# Side-chain swaps in a nanobody designed against EthD

The target was EthD, a bacterial protein associated with the degradation of ethyl tert-butyl ether. The site comprised a helical surface and a neighbouring strand and loop.

Target sequence: MVKISILYPNSKGSRFDLSYYSQTHMPMAIDLLGTHTGFKGVSVEHGLGGATPGTEATYVAMCHYHFDAVESFMAAFTPHAAILQNDMQNYTDIEPVIQVNEVLISR

Starting nanobody: QVQLQESGGGLVQAGDSLRLSCAASGRTDEIKSMGWFRQAPGKEREFVAGIRLRSGSTHYADFVKGRFTISRDNVKNTVYLQMNSLKPEDTAVYYCAASVFTLKYWNEYLVAYWGQGTQVTVSS

Here is the predicted structure of the unmutated complex.
């Protein structure tokens, strides 16, 4: 089980349209990627703040795709990469950080 | 799909230069970055250099130390790796790689397409 994290760093002057991201972009991505048998789920998060009171979240938004293997994620994503990546300009000017994770514990 | 074809490998002497080429064909509009990995016998494949196709920005592994330069020709859908001051430890199979992401930190997990590899052998 792997988790592919797409993280949008919080920075001054950056644009992030949370409504479009959560209501248009991510539902489209889920519909496109969710047809692959390796797809196990996704979470989409809005950063609320840092651990210290009054501190800003490190990431304004993020999503985590859950797949059975990295190869499954790449197979699901690659055919739709142009559509999904070209849609990013509709909600953000932030370059996301992408991290591949092995899931060690999940409930 | 995208196909990657490497060329330019060979046998050279220490201190020599080689230029590797990688031509991309097929649905090349979906790839955002290209780069090179290498694998010596008995070792894991390691990142060498990468380039973002739209911006032209480049990233290099620390062991390159200015000896290698990656460049692109977007008209030909080709990237090049100019390898100067070659050392015996540069002996490896060099693989072209393409990603659908604009990668800051190259890792092989996010490579969408691989070439078949071209051998570079540097004798002392």
């Amino acid at each position: 089980m792997v988790k592919i994290s797409i993280l949008y760093p919080n920075s001054k002057g950056s644009r992030f349209d949370l409504s479009y991201y959560s209501q248009t972009h991510m539902p489209m991505a889920i519909d496109l990627l969710g047809t692959h048998t390796g797809f196990k789920g996704v979470s989409v998060e809005h950063g609320l703040g840092g651990a210290t009171p009054g501190t800003e979240a490190t990431y304004v938004a993020m999503c985590h795709y859950h797949f059975d293997a990295v190869e499954s994620f790449m197979a699901a994503f690659t055919p739709h990469a142009a559509i999904l990546q070209n849609d990013m300009q509709n909600y953000t000017d932030i370059e996301p950080v992408i991290q591949v994770n092995e899931v060690l514990i999940s409930r | 799909q995208v196909q990657l074809q490497e060329s330019g490998g060979g046998l050279v002497q220490a201190g020599d230069s080689l230029r590797l080429s990688c031509a991309a064909s097929g649905r090349t509009d979906e790839i955002k970055s290209m780069g090179w990995f290498r694998q010596a016998p008995g070792k894991e494949r390691e990142f060498v250099a990468g380039i973002r196709l739209r911006s032209g920005s480049t990233h290099y592994a620390d062991f390159v130390k200015g000896r290698f330069t990656i460049s692109r020709d977007n008209v030909k859908n080709t990237v090049y790796l100019q390898m100067n001051s070659l050392k015996p430890e540069d002996t490896a199979v060099y693989y072209c790689a393409a990603s659908v992401f604009t990668l800051k930190y190259w890792n092989e997990y996010l490579v969408a397409y691989w070439g078949q590899g071209t051998q570079v052998t540097v004798s002392s």

Residues were numbered sequentially along each chain, not by an antibody scheme. All structures and effects on binding came from computation, not measurement.

The starting binder relied mainly on CDR3, whose Val100, Phe101, Tyr109 and Leu110 lay across the helical surface and strand. Its Arg52, in CDR2, formed a salt bridge with target Glu95. Each step applied swaps to the baseline, the best binder so far, and was judged against it. Swaps were carried forward only where stated.

## V100L, T102Y and L110A

With V100L, T102Y and L110A in CDR3, the design was far less likely to bind, by the model. Binder Val100 had rested on target Phe77 and Ala81, with a backbone hydrogen bond to Gln85, while Thr102 grazed target Glu95 and Leu110 covered target Ile98 and Val100. The variant could not be placed reliably. Alanine may have removed useful nonpolar surface, or the larger side chains may have caused crowding.

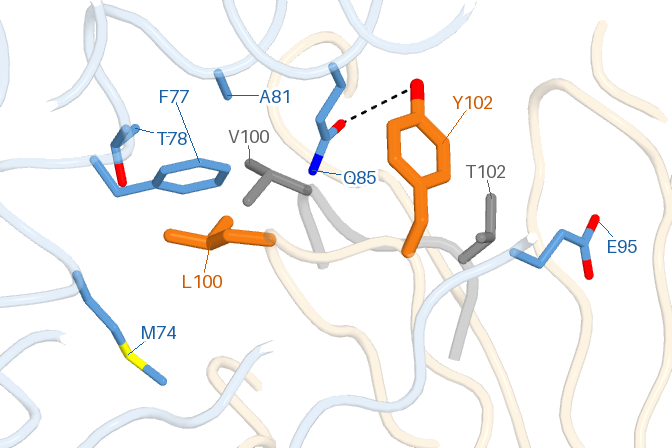
V100L and T102Y near target Phe77, Ala81, Gln85 and Glu95, with old side chains gray, new ones orange and target residues blue. Each close-up shows one of several predicted models, with close polar atoms joined by dashes; the text follows the consensus of the predictions, so the two can differ.

## F101K, Y109F and L110V

The CDR3 swaps F101K, Y109F and L110V made predicted binding much weaker. Binder Phe101 had nestled among target Phe73, Met74, Phe77 and Ile98, and Tyr109 and Leu110 had together covered target Val70, Ile98 and Val100. No dependable pose emerged. A lysine charge in such nonpolar surroundings was a plausible cause, though it was not tested alone.

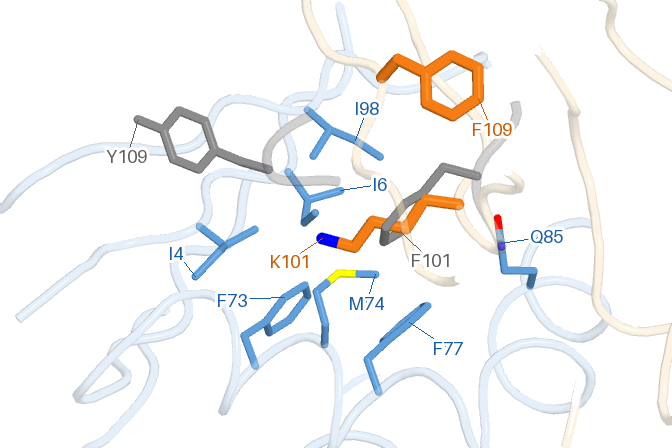
F101K and Y109F laid onto the earlier pose, with target Phe73, Met74, Phe77 and Ile98.

## R54S and V111I

R54S in CDR2 and V111I in CDR3 left predicted binding essentially unchanged, and the baseline stood. Neither side chain at binder position 54 engaged EthD steadily, and Ile111 only brushed target Met74, as valine had. Binder Tyr109 lost contact with target Val100 at no evident net cost.

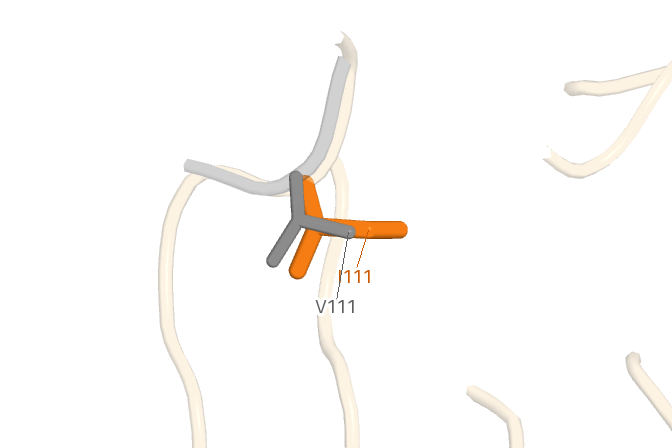
V111I, with no target residue close enough to be drawn.

## S99R, V100F and T102L

Combining S99R, V100F and T102L in CDR3 made binding less likely, by the model. Of the original binder residues, only Val100 had been closely engaged, against target Phe77 and Ala81. A phenyl ring may have been too bulky there, but the variant's placement was too uncertain to show this.

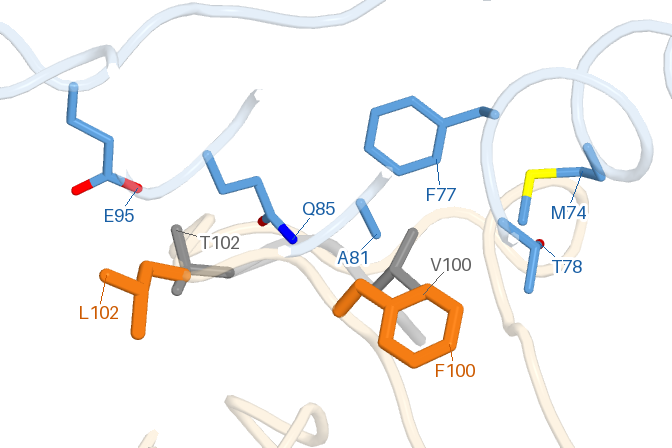
V100F and T102L with target Phe77, Ala81, Gln85 and Glu95.

## T102L, V111I and A112S

A design carrying T102L, V111I and A112S in CDR3 was predicted to bind more tightly and became the baseline. Binder Leu102 gave up threonine's faint contact with target Glu95. Like their predecessors, Ile111 skimmed target Met74, and Ser112 skimmed target Met74 and Thr78. Serine brought a hydroxyl near that of the target threonine, but the contacts did not explain the gain.

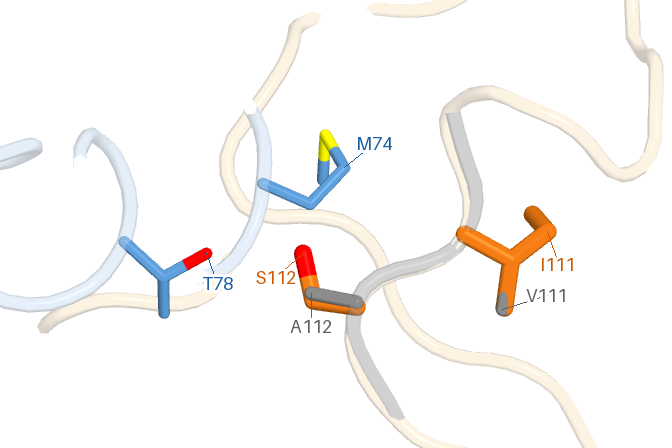
A112S and V111I beside target Met74 and Thr78.

## V100E

V100E alone left the nanobody far less likely to bind, by the model. This CDR3 valine had sat against target Phe77 and Ala81, and with glutamate no credible complex was obtained. Burying a carboxylate on that nonpolar helical patch would probably strip away its water without supplying a partner charge.

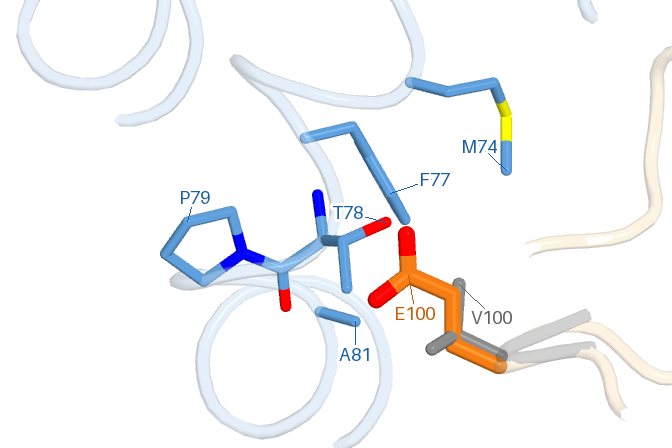
V100E laid onto the earlier pose, near target Phe77, Thr78 and Ala81.

## F101V, K104H and Y109I

Predicted binding was weaker after F101V, K104H and Y109I in CDR3. Binder Phe101 had reached from target Phe73, Met74 and Phe77 across to Ile98, Tyr109 had met target Val70 and Val100, and Lys104 had just grazed target Glu95. The new pose was uncertain. Valine and isoleucine were still hydrophobic but may have lacked the reach of the rings they replaced.

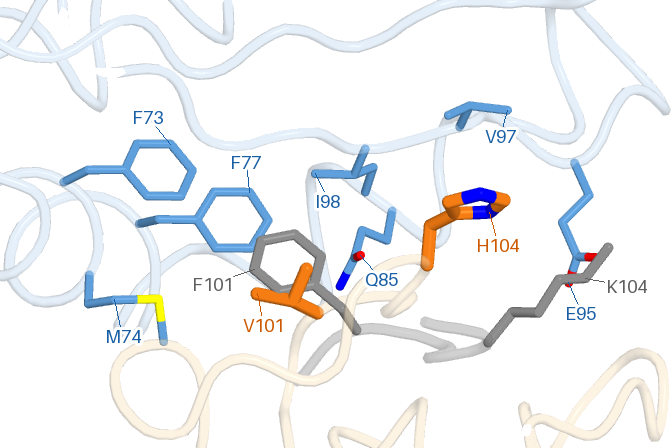
F101V and K104H with target Phe73, Met74, Phe77, Glu95 and Ile98.

## F101R, S112W and Y113F

The CDR3 swaps F101R, S112W and Y113F sharply lowered the modelled likelihood of binding. In the baseline, binder Tyr113 leaned on target Thr78, which Ser112 touched lightly. The variant had no reliable pose. Arginine, like lysine earlier, would have brought charge into the nonpolar seat of binder Phe101, although tryptophan's bulk or the missing tyrosine hydroxyl could also have mattered.

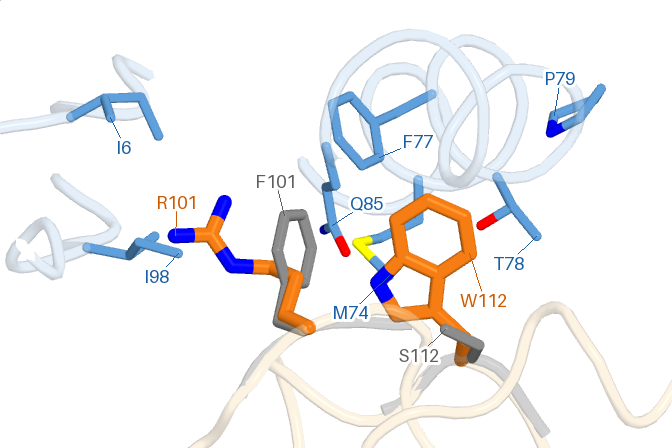
F101R and S112W laid onto the earlier pose, with target Met74, Phe77, Thr78 and Ile98.

## E30S and L103F

With E30S in CDR1 and L103F in CDR3, the design was predicted to bind more weakly. Binder Ser30 settled against target Ala82, whereas glutamate had brushed target Thr78. Neither leucine nor phenylalanine at binder position 103 made lasting contact here. Binder Tyr109 parted from target Val70, which may have contributed to the decline.

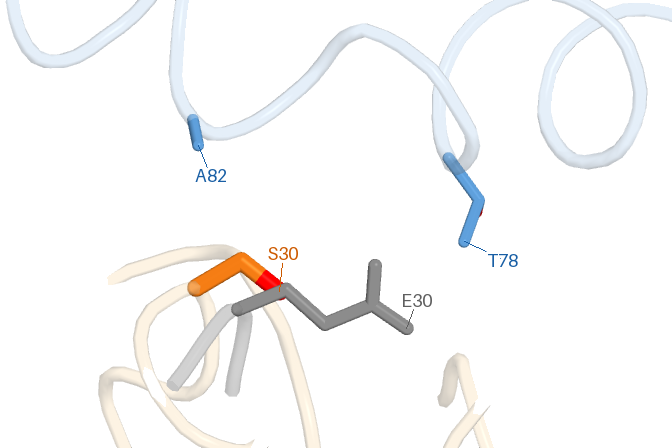
E30S near target Thr78 and Ala82.

## S55G, L103F and E108L

S55G in CDR2, together with L103F and E108L in CDR3, strengthened predicted binding, and all three were kept. Binder Phe103 now lay against target Met88, Glu95 and Pro96, which leucine had not engaged. Binder Leu102 gained packing and a backbone hydrogen bond with target Gln85, and binder Val100 reached target Thr78. The binder's Arg52 salt bridge was lost, as was the contact of Phe101 with target Phe73.

Methionine and proline offered good surfaces for an aromatic ring, yet L103F had made no such contacts in the preceding step. Binder positions 55 and 108, which had no steady contact before or after, may have helped indirectly by shifting the loops.

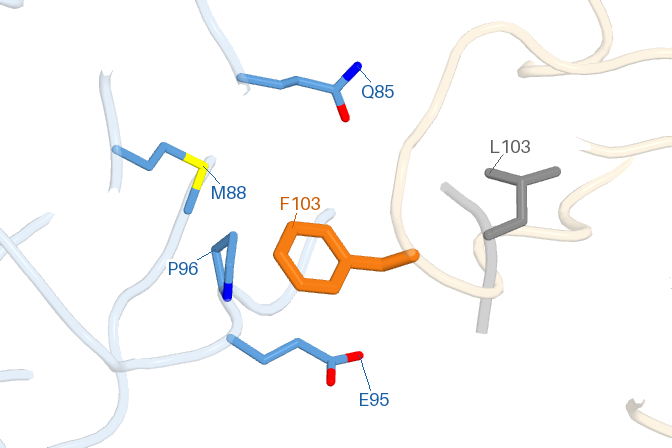
L103F with target Gln85, Met88, Glu95 and Pro96, the old binder laid onto the new pose.

## R54S and N107S

R54S in CDR2 and N107S in CDR3 gave stronger predicted binding and a new baseline. Neither position held the target before or after, but binder Ser112 gained a hydrogen bond to target Thr78. The effect was presumably indirect. R54S had earlier been part of a neutral step, but neither swap was tested alone.

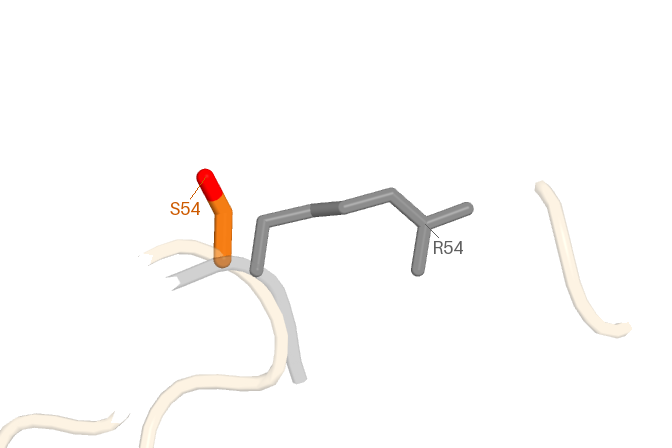
R54S, with no target residue near enough to be shown.

## Y105V, L110D and S112Q

After Y105V, L110D and S112Q in CDR3, binding was far less likely, by the model. In the baseline, binder Tyr105 hydrogen-bonded to the backbone of target Pro96 and lay on Ile98, Leu110 covered target Ile98 and Val100, and Ser112 bonded to target Thr78. No trustworthy pose remained. Valine could not supply tyrosine's hydroxyl, and aspartate probably suited the nonpolar strand poorly.

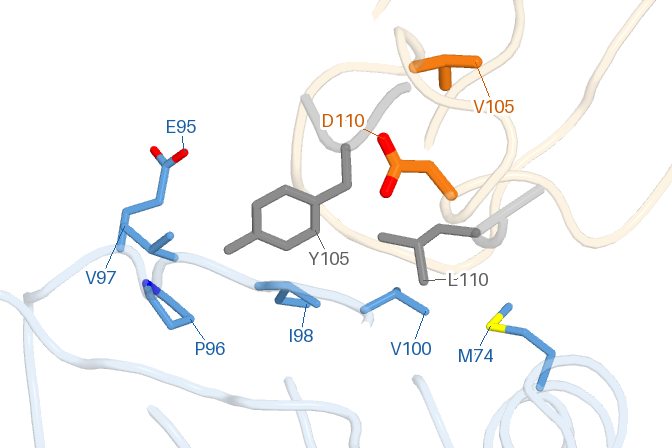
Y105V and L110D laid onto the earlier pose, with target Pro96, Ile98 and Val100.

## L102F, Y109V and Y113M

The CDR3 variant with L102F, Y109V and Y113M was predicted to bind much more weakly. Binder Phe102 preserved the interactions with target Gln85 and added Asn86. However, Val109 held target Val100 without reaching Val70, and Met113 left target Thr78. Binder Leu110 also lost target Ile98, and Ser112 its hydrogen bond. These losses apparently outweighed the additions, including a contact between binder Lys32 and target Ala82.

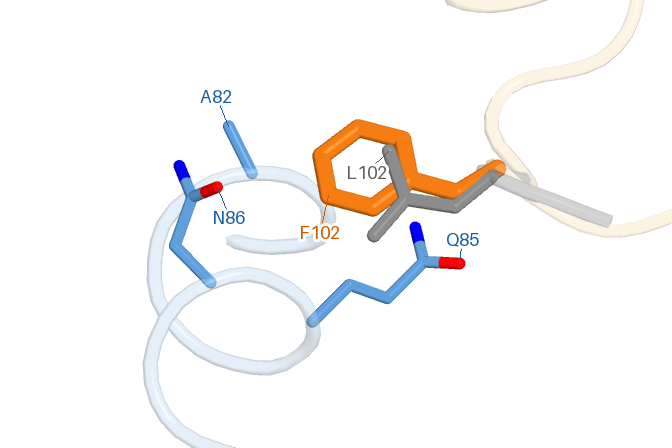
L102F beside target Ala82, Gln85 and Asn86.

## K32N

The single CDR1 swap K32N made predicted binding stronger and entered the baseline. Lysine had made no persistent contact, and asparagine only just reached target Gln85. So faint a contact hardly explained the gain, though a shorter, neutral side chain may have been easier to accommodate at the rim.

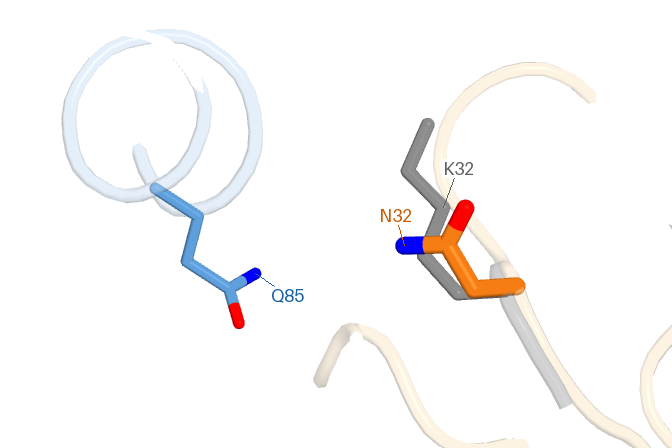
K32N near target Gln85.

## I31L and F103L

I31L in CDR1 and F103L in CDR3 greatly weakened predicted binding. Binder position 31 stayed out of contact, while Leu103 lost the ring's hold on target Met88, Glu95 and Pro96. Binder Leu102 left target Gln85, and Tyr105 lost its bond to target Pro96. The binder's Arg52 salt bridge and its contact with target Phe73 returned without compensating. This suggested that the ring helped seat the surrounding loop, although I31L could not be excluded.

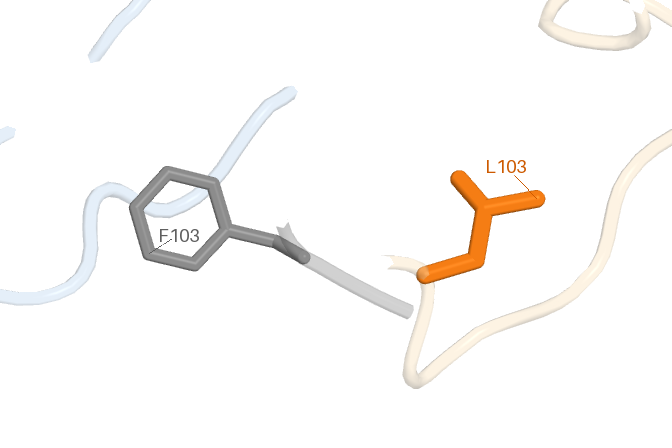
F103L, with the old binder laid onto the new pose and no target residue close enough to be drawn.

## Y105K

With Y105K alone, predicted binding was much weaker. The CDR3 lysine kept neither the hydrogen bond to the target's Pro96 backbone nor the contact with Ile98, and binder Ser112 and Tyr113 both released target Thr78. New interactions of binder Phe103 with target Ile98, and of the Lys104 backbone with target Glu95, did not make up the loss. A flexible, charged chain seemed a poor substitute for a rigid phenol.

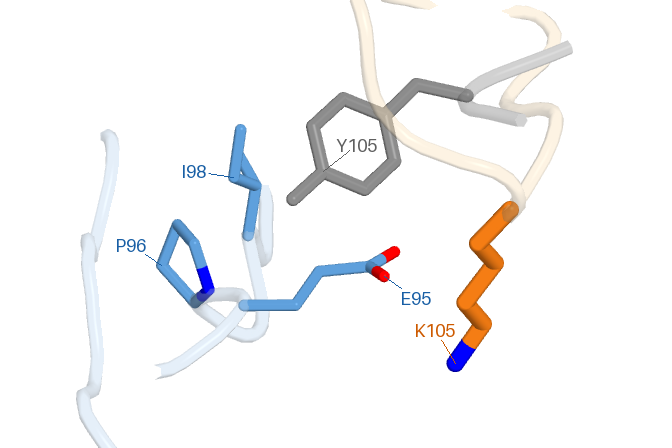
Y105K with target Glu95, Pro96 and Ile98.

## F103Y, S112M and Y113G

F103Y, S112M and Y113G in CDR3 produced a design predicted to bind far more weakly. Binder Tyr103 retained target Met88 and Glu95 but not Pro96. At target Thr78, methionine replaced serine's hydrogen bond with a glancing contact, and glycine removed tyrosine's packing, although binder Glu30 moved in. Binder Tyr109 and Leu110 also lost target Val70 and Ile98, respectively, suggesting a broad loosening attributable to no single swap.

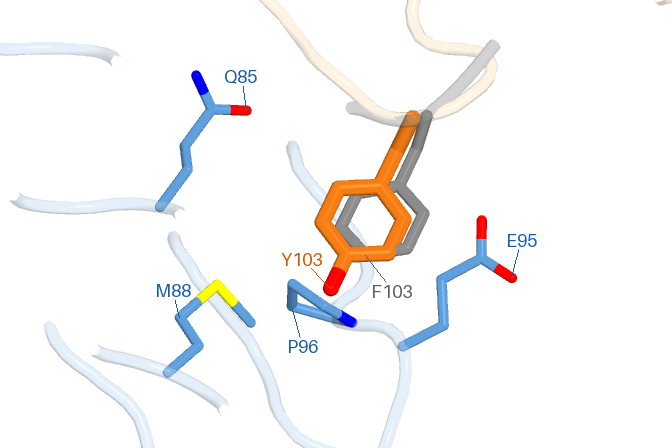
F103Y with target Gln85, Met88, Glu95 and Pro96.

## F103S, Y105H and I111T

The CDR3 combination F103S, Y105H and I111T left predicted binding far weaker. Binder Ser103 merely grazed target Glu95, His105 had no steady partner, and Thr111 brushed target Met74 as before. Binder Tyr109 lost its packing and Ser112 its hydrogen bond, while the Arg52 salt bridge reappeared. The smaller, more polar residues at 103 and 105 probably could not cover the target's loop and strand.

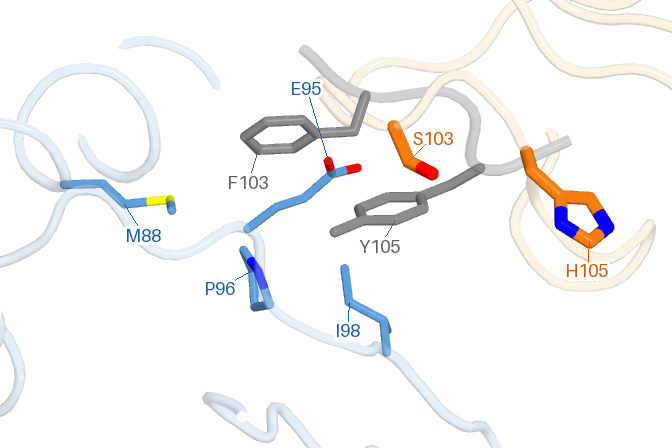
F103S and Y105H with target Met88, Glu95, Pro96 and Ile98.

## Y105H

Y105H by itself was enough to make predicted binding much weaker. The CDR3 histidine lost tyrosine's contacts with target Pro96 and Ile98. Binder Phe103 picked up the latter, but Ser112 no longer bonded to target Thr78. Aromatic character alone thus seemed insufficient, perhaps because histidine lacked tyrosine's length and nonpolar area.

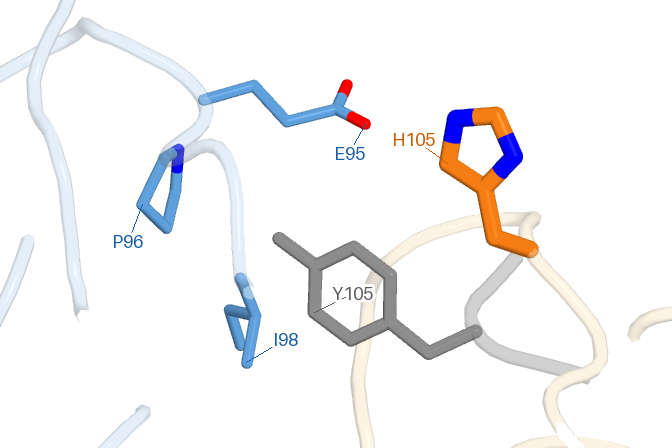
Y105H with target Glu95, Pro96 and Ile98.

## The final design

The best design was the baseline reached with K32N, which also carried R54S, S55G, T102L, L103F, N107S, E108L, V111I and A112S. It was predicted to bind far more tightly than the starting nanobody, and its interface was modelled with confidence.

Final sequence: QVQLQESGGGLVQAGDSLRLSCAASGRTDEINSMGWFRQAPGKEREFVAGIRLSGGSTHYADFVKGRFTISRDNVKNTVYLQMNSLKPEDTAVYYCAASVFLFKYWSLYLISYWGQGTQVTVSS

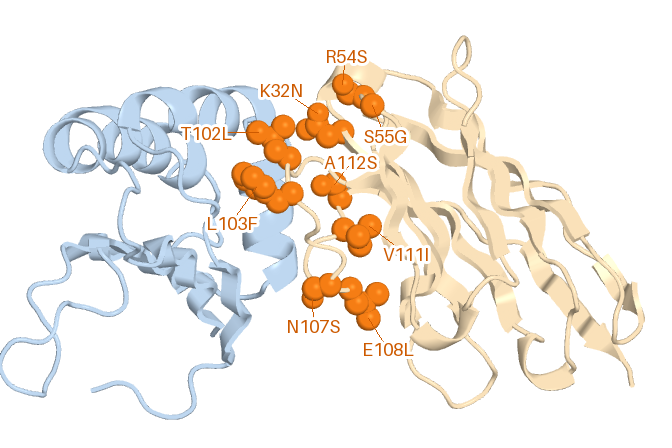
The final complex, with the target pale blue, the binder pale orange and side chains that differ from the start as orange spheres.

## What the predictions favored

The predictions favored a largely hydrophobic, aromatic CDR3 supported by hydrogen bonds. On the helical side, binder Val100 supplied a compact nonpolar group for target Phe77 and Ala81, and Phe101 a ring for target Met74, Phe77 and Ile98. The backbones of binder Val100 and Leu102 bonded to target Gln85, while the small, polar Ser112 and aromatic Tyr113 shared target Thr78.

Toward the loop and strand, the model preferred binder Phe103 against target Met88, Glu95 and Pro96, a fit that appeared to depend on accompanying swaps. Binder Tyr105, the preference best supported by single swaps, combined a hydrogen bond to the target's Pro96 backbone with cover for Ile98. Binder Tyr109 and Leu110 provided nonpolar bulk over target Val70, Ile98 and Val100. At the rim, asparagine was preferred to lysine at binder position 32.

The predictions argued most directly against glutamate at binder position 100 and lysine or histidine at 105. Combined swaps also cautioned against charge at 101 or 110, smaller side chains at 101, 103, 109, 110 or 113, and bulk at 112. The salt bridge to target Glu95 appeared dispensable, and the model did not favor designs that regained it at the expense of aromatic packing.